# A nanobody against bacterial acylphosphatase

The binder covers a patch of bacterial acylphosphatase where loops meet a helix. The surface combines a phenylalanine ring, exposed backbone and several arginines.

Target sequence: MKGVHLRIGGKVQGVFFRAFTRDLANSLGICGFVQNEPDGSVTVEAEGPAERIQSFIEGLRTGPPRAKVMTFALEEQPEKGYVGFELRR

Starting nanobody: QVQLVESGGGLVQAGGSLRLSCAASGRTDSVILSGWFRQAPGKEREFVAVVEKVGNGRDYAHSVKGRFTISRDNAKNTVYLQMNSLKPEDTAVYYCAVEAEDGDGLGVEYWGQGTQVTVSS

Modelled complex:
């Protein structure tokens, strides 16, 4: 199990980025959350098996069709015990 | 709040066409992007098409490009998905979704209940 904290910038709000993130997480069995930030960025916290987390990160670097991922800050973090994948504000 | 109601699903033979509609009500002035997603039995939900409210930009999943067309009628607050040259692999529940701005300027997603499309061979 590996935990990550992501802060993603660019054209990432208003483009179904959070729906994309939740669908990707569910397909990979990833737990955590995604939320929009007031500065226009998106925060993601995710935990799961290391190979699944790597696939998740790669998918988010691409994003949905209307998104333009310009910055991608990643930090490893301890597991927090998330259950399911939540779409926050 | 935005409510979304899909219609137009049904059973159609391969090679046929169907047009889905998604009627929006409530705070429709807050909508910035509309889209269609689908979920086939035993699969995860996937993106199908999107259209911007301003600028009329559109994008499609590769699997439907050239066959499906998304369009919007702002006077009716309705988004359409014209599906041509349908294949059995297009069988799914189709969901309408929108991105809207809330009172804080943050995006909020609203989803319809889904409409079944079944394509027989």
């Amino acid at each position: 199990m590996k935990g990550v904290h992501l802060r993603i910038g660019g054209k990432v709000q208003g483009v179904f980025f959070r729906a994309f993130t939740r669908d990707l997480a569910n397909s990979l069995g990833i737990c955590g959350f995604v939320q929009n930030e007031p500065d226009g960025s998106v925060t993601v916290e995710a935990e799961g098996p290391a190979e699944r987390i790597q696939s998740f990160i790669e998918g988010l670097r691409t994003g949905p069709p209307r998104a333009k991922v310009m910055t991608f800050a990643l930090e490893e973090q301890p597991e927090k015990g998330y259950v399911g994948f939540e779409l926050r504000r | 709040q935005v409510q979304l109601v899909e219609s137009g699903g049904g059973l159609v033979q391969a090679g046929g066409s169907l047009r889905l509609s998604c009627a929006a009500s409530g705070r429709t002035d807050s909508v910035i992007l509309s889209g269609w997603f689908r979920q086939a039995p035993g699969k995860e939900r996937e993106f199908v098409a999107v259209v911007e409210k301003v600028g009329n930009g559109r994008d499609y999943a590769h699997s439907v490009k050239g066959r499906f067309t998304i369009s919007r009628d702002n006077a009716k607050n309705t988004v359409y998905l014209q599906m041509n040259s349908l294949k059995p692999e297009d069988t799914a529940v189709y969901y309408c979704a929108v991105e809207a701005e809330d009172g804080d300027g943050l995006g909020v997603e609203y989803w319809g209940q889904g409409t079944q499309v079944t394509v027989s061979s």

Structures and outcomes are all computed, and none is confirmed by experiment. Numbering runs sequentially along each chain, without an antibody numbering scheme. Each variant is compared with the baseline, the best design so far. Mutations are always in the binder.

## 1. p.Glu109Asp

In a phrase, the prediction for p.Glu109Asp is much worse. CDR3 Glu109 rests against target Ala19 and hydrogen-bonds to its backbone. With aspartate, the binder cannot be placed reliably, perhaps because the shorter side chain falls short of that backbone.

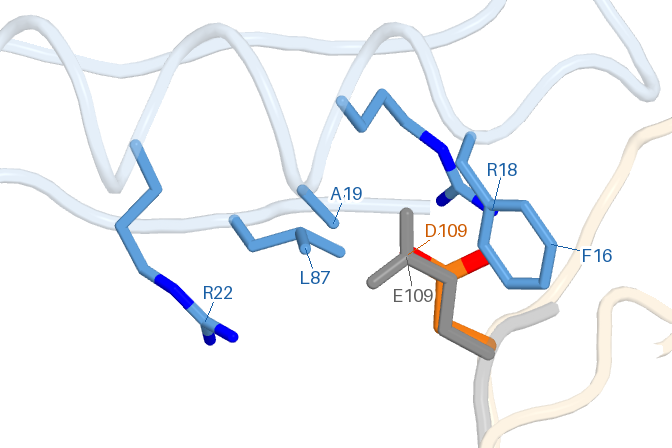
Position 109 in p.Glu109Asp near target Phe16, Arg18, Ala19 and Arg22, with the old side chain gray, the new one orange and target residues blue. Throughout, dashed lines are the polar contacts of just the one model drawn; only those that persist from model to model count as bonds in the text.

## 2. p.Leu106Ile

Flagging p.Leu106Ile as probably tighter than the baseline in the model. CDR3 Leu106 only grazes the target, whereas isoleucine settles against target Pro38. The backbone of binder Gly107 gains hydrogen bonds to target Gln13 and Asn36, and binder Leu33 reaches target Arg66. Branching nearer the backbone may reseat the loop. The mutation joins the baseline.

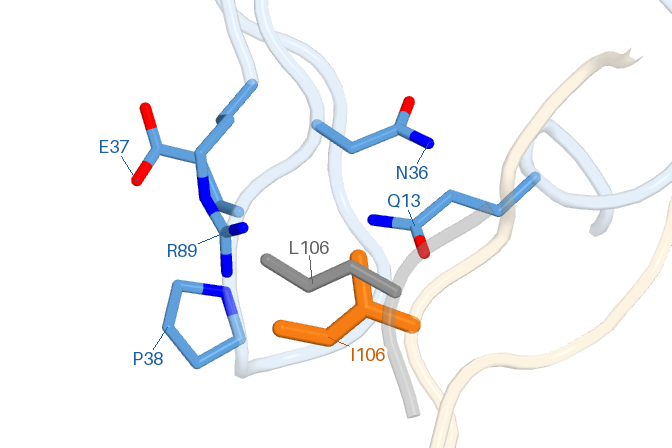
The p.Leu106Ile site with target Gln13, Asn36, Glu37, Pro38 and Arg89.

## 3. p.Asp59Glu

The model says p.Asp59Glu weakens the interface. Both acids at this CDR2 position lie against target Pro65 and Arg66 and form a salt bridge with the arginine. Binder Leu33, however, loses touch with that arginine, suggesting that the extra methylene disturbs the local fit.

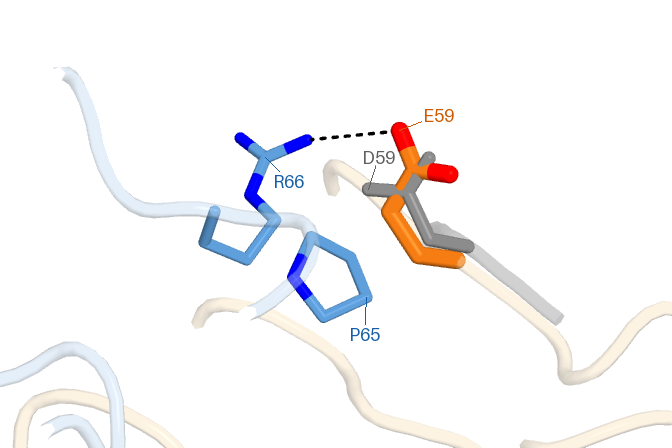
The p.Asp59Glu site with target Pro65 and Arg66.

## 4. p.Asp59Arg

For p.Asp59Arg, the predicted outcome is a large loss of affinity. No dependable arrangement of the complex emerges. A long, positive side chain replaces the acid paired with target Arg66, so repulsion and crowding are plausible causes.

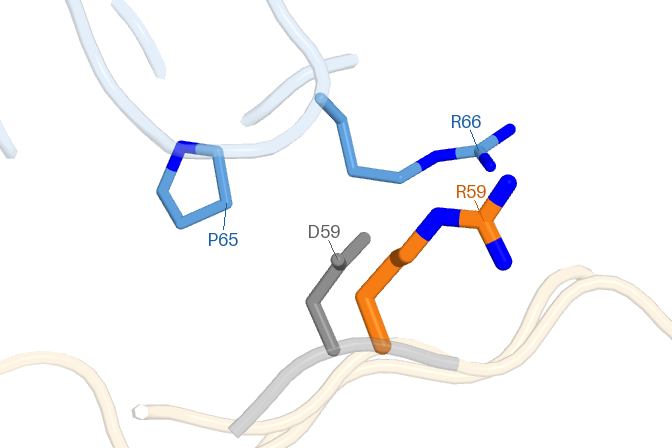
Target Pro65 and Arg66 beside p.Asp59Arg.

## 5. p.Gly107Ala

The p.Gly107Ala variant shows essentially unchanged predicted binding. The backbone of CDR3 Gly107 hydrogen-bonds to target Gln13, Arg18 and Asn36. Alanine keeps the Arg18 and Asn36 bonds and trades the Gln13 bond for side-chain contact, apparently an even exchange. The baseline keeps glycine.

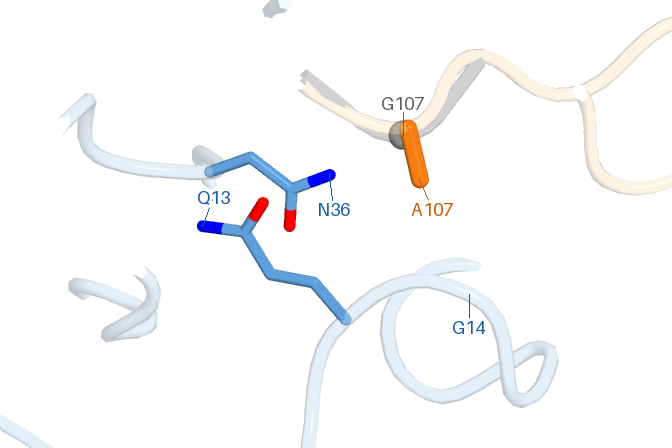
The p.Gly107Ala site with target Gln13, Gly14 and Asn36.

## 6. p.Leu33Tyr

Summed up, p.Leu33Tyr is predicted to be far worse. CDR1 Leu33 nestles against target Val15, Phe16 and Arg66. Tyrosine leaves the binder's placement uncertain, and its rigid ring may be too large for this space.

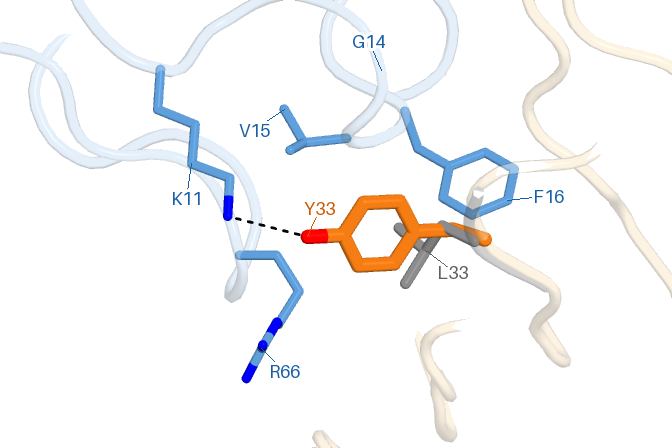
The p.Leu33Tyr site with target Lys11, Gly14, Val15, Phe16 and Arg66.

## 7. p.Gly107Ile

Flagging p.Gly107Ile, which is expected to bind more tightly than the baseline. Isoleucine covers target Gln13 and Gly14 and keeps the backbone bond to Arg18, giving up those to Gln13 and Asn36. Binder Glu99 gains a hydrogen bond to the target's Gly14 backbone, while binder Glu109 loses contact with target Phe16. Covering more of the loop than alanine does may outweigh the losses. The mutation is carried forward alongside Ile106.

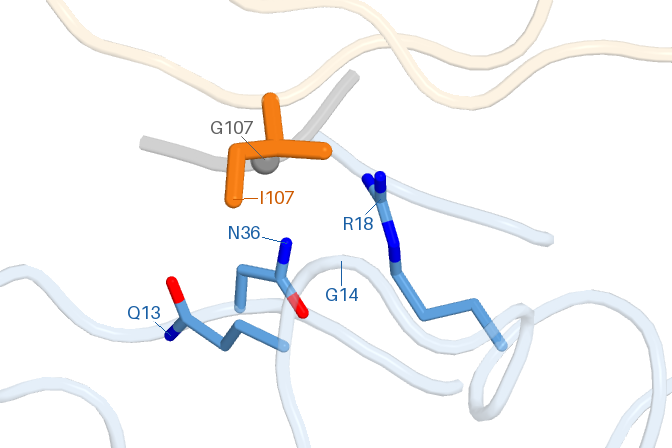
Target Gln13, Gly14, Arg18 and Asn36 around p.Gly107Ile.

## 8. p.Glu99Gln

According to the model, p.Glu99Gln weakens the interface. CDR3 Glu99 hydrogen-bonds to the backbone of target Gly14, Val15 and Phe16 and forms a salt bridge with target Arg18. Glutamine keeps those hydrogen bonds but loses the salt bridge, and binder Glu109 loses its bond to target Ala19. Since the two side chains are similar in shape, the missing charge is the likely cause.

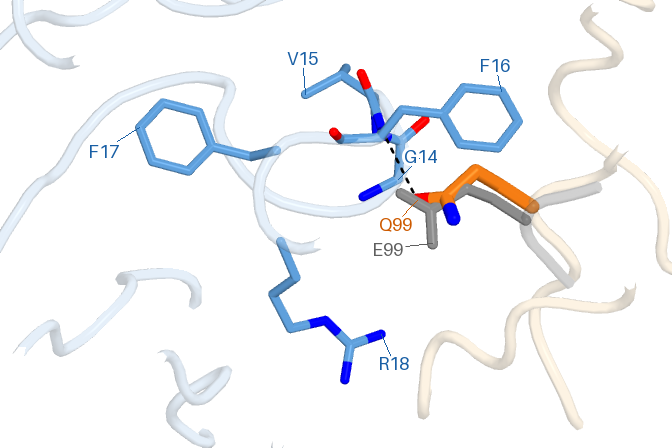
The p.Glu99Gln site with target residues Gly14 through Arg18.

## 9. p.Ile107Lys

The predicted outcome for p.Ile107Lys is no real change in affinity. Like isoleucine, lysine lies against target Gln13 and Gly14 and keeps the backbone bond to Arg18, so its hydrocarbon stem probably does the same job. Binder Glu109 regains target Phe16, while binder Glu99 loses its bond to target Gly14. Isoleucine stays.

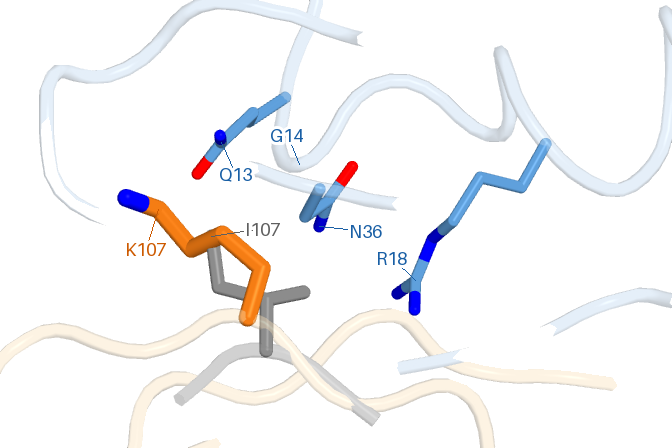
The p.Ile107Lys site with target Gln13, Gly14, Arg18 and Asn36.

## 10. p.Glu99Tyr

The p.Glu99Tyr variant shows sharply reduced binding in the prediction. Its position on the target is unresolved. A bulky, neutral ring probably cannot reproduce glutamate's backbone hydrogen bonds, and it offers no charge to target Arg18.

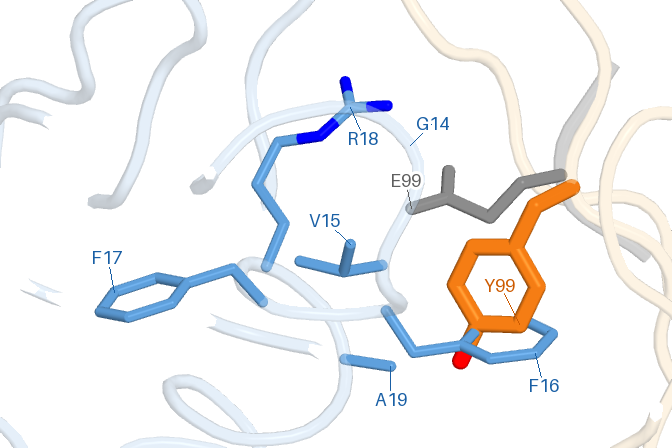
The p.Glu99Tyr variant laid onto the earlier design's pose, with target residues Gly14 through Ala19.

## 11. p.Leu33Lys

The short verdict on p.Leu33Lys is much worse, as modelled. Leucine's contacts give way to a complex too uncertain to interpret. Lysine would bring a positive charge next to nonpolar target Val15 and Phe16 and positive Arg66, probably a poor match for both.

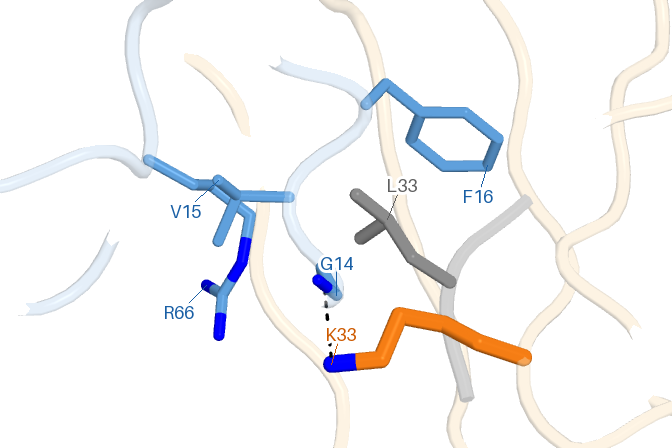
Target Gly14, Val15, Phe16 and Arg66 around p.Leu33Lys.

## 12. p.Leu33Phe

Flagging p.Leu33Phe as probably far looser than the baseline in the model. Phenylalanine keeps leucine's contacts with target Val15, Phe16 and Arg66 and adds Gly14, so the contacts do not explain the drop. Taken with tyrosine, it suggests that an aromatic ring fits poorly here.

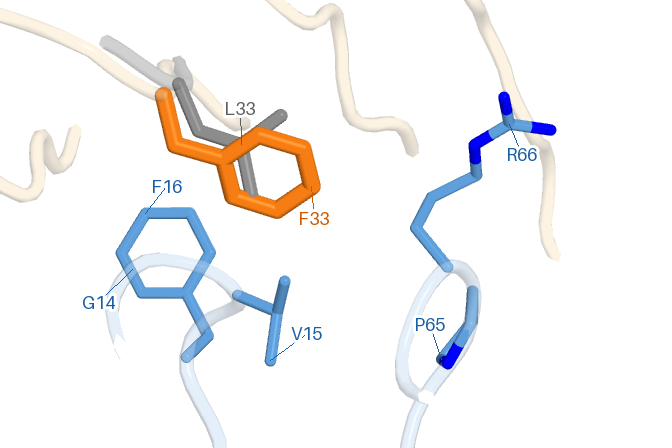
The p.Leu33Phe site with target Gly14, Val15, Phe16, Pro65 and Arg66.

## 13. p.Leu33Ile

The model says p.Leu33Ile strengthens the interface. Isoleucine touches the same target residues as leucine, namely Val15, Phe16 and Arg66, so contacts alone do not account for the gain. Its different branching may fit more snugly at the same size. Ile33 joins Ile106 and Ile107 in the baseline.

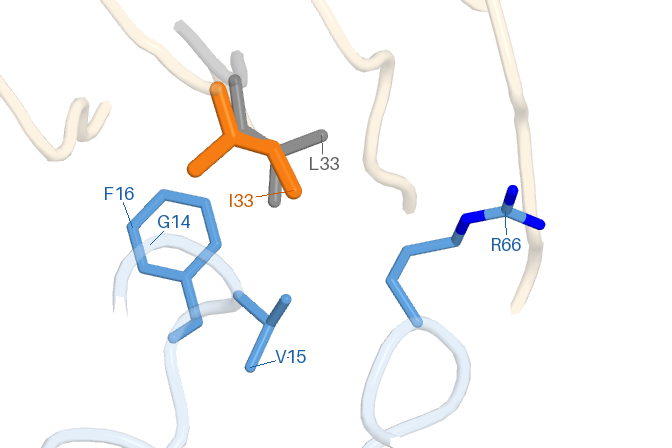
The p.Leu33Ile site with target Gly14, Val15, Phe16 and Arg66.

## 14. p.Val108Trp

For p.Val108Trp, the prediction is little change in affinity. CDR3 Val108 just brushes target Arg18 and Arg89, while tryptophan leans against Arg89. That contact may be too peripheral to matter, and valine is retained.

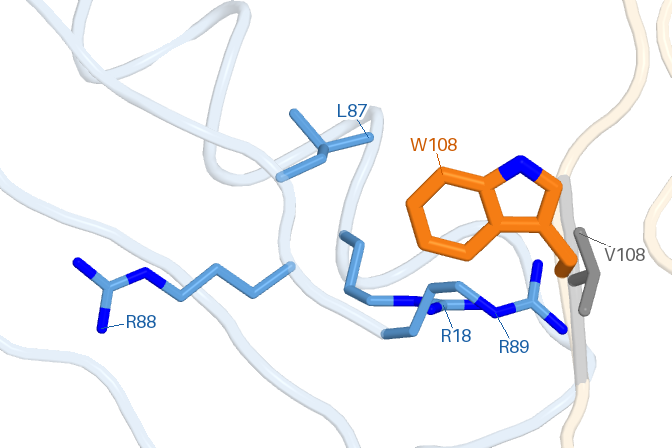
The p.Val108Trp site with target Arg18, Leu87, Arg88 and Arg89.

## 15. p.Gly35Arg

The p.Gly35Arg variant shows greatly reduced predicted binding. CDR1 Gly35 makes only glancing contact with target Phe16, and with arginine the model finds no trustworthy placement. Glycine may leave room for the target's ring, which a long, charged side chain would crowd.

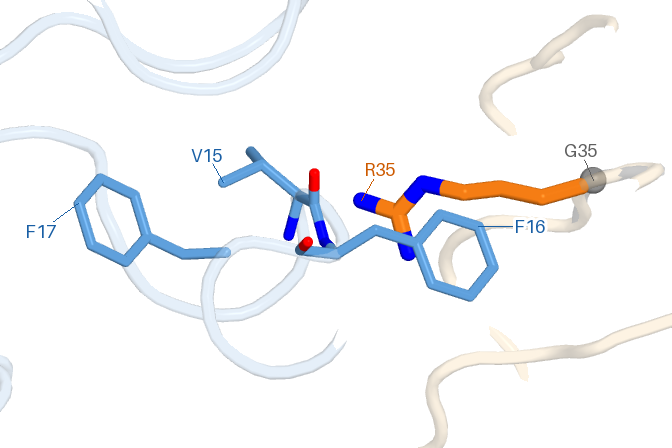
The p.Gly35Arg variant laid onto the earlier design's pose, with target Val15, Phe16 and Phe17.

## 16. p.Glu99Leu

Put briefly, p.Glu99Leu is computed to be far worse. The binding mode becomes uncertain. Leucine's side chain can neither hydrogen-bond to the target's loop backbone nor pair with its Arg18. Glutamine keeps the hydrogen bonds and fares less badly, suggesting that both features count.

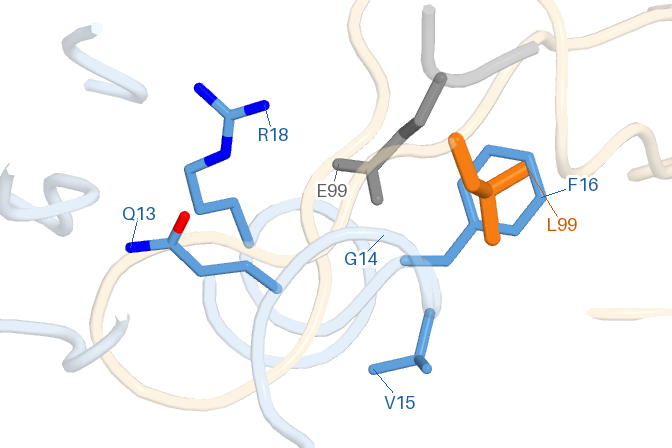
Target Gln13, Gly14, Val15, Phe16 and Arg18 around p.Glu99Leu.

## 17. p.Glu52Tyr

Flagging p.Glu52Tyr, which is expected to bind far more loosely than the baseline. CDR2 Glu52 forms salt bridges with target Lys11 and Arg66. Tyrosine still touches Arg66 but makes neither bridge. Binder Ile33 and Val50 also lose that arginine, and binder Ile32 loses target Gly14, so the acid seems to hold the neighboring contacts in place.

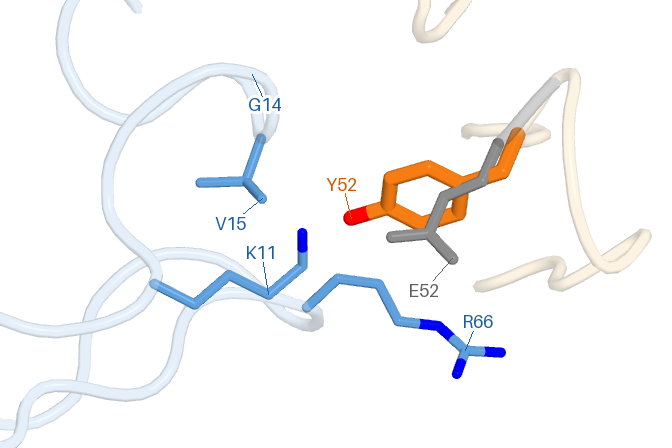
The p.Glu52Tyr site with target Lys11, Gly14, Val15 and Arg66.

## 18. p.Arg58Tyr

The model says p.Arg58Tyr leaves the interface about as strong as before. Either side chain at this CDR2 position only skims target Arg66. Binder Asp59 loses its contact and salt bridge with that arginine at no evident cost, so this bridge may be dispensable. Arg58 stays.

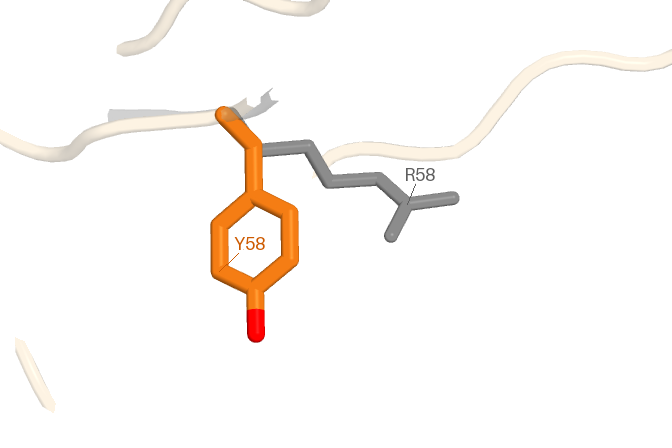
The p.Arg58Tyr site, with no target residue close enough to be drawn.

## The resulting design

The best design is p.Leu33Ile + p.Leu106Ile + p.Gly107Ile. It is predicted to bind far better than the starting nanobody, with a confidently modelled interface.

Final sequence: QVQLVESGGGLVQAGGSLRLSCAASGRTDSVIISGWFRQAPGKEREFVAVVEKVGNGRDYAHSVKGRFTISRDNAKNTVYLQMNSLKPEDTAVYYCAVEAEDGDGIIVEYWGQGTQVTVSS

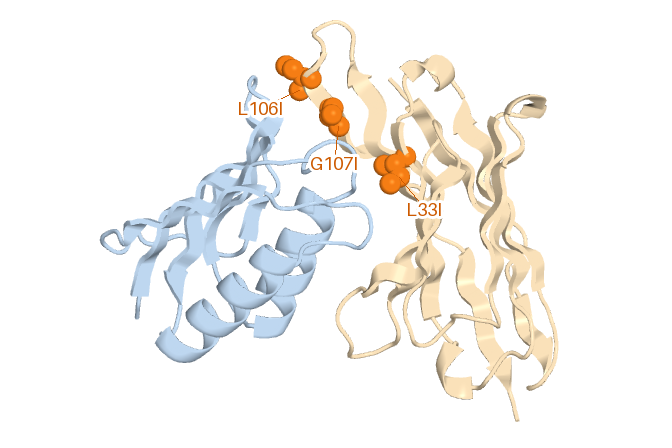
The whole final complex, with the target pale blue, the binder pale orange and side chains that differ from the start as orange spheres.

## What the target wants from a binder

The predictions favor acids facing the target's positive charges. Binder Glu99 engages the backbone of target Gly14 to Phe16 along with Arg18, and binder Glu52 bridges target Lys11 and Arg66. Length matters too: aspartate is preferred at binder position 59 and glutamate at 109, although Glu109 is not among the final design's main contacts.

Around target Phe16, the predictions favor a close nonpolar fit, with isoleucine at binder position 33 and glycine left at 35. Binder Phe37, Val50 and Ala97 also touch that ring but are untested. In CDR3, isoleucine is favored at 106, and position 107 benefits from a side chain that covers target Gln13 and Gly14, whether isoleucine or lysine. Binder positions 58 and 108 accept the aromatics tried, without gain.

The changes to avoid, on these predictions, are an aromatic or lysine at binder position 33, arginine at 35 or 59, and loss of the acid at 52 or 99.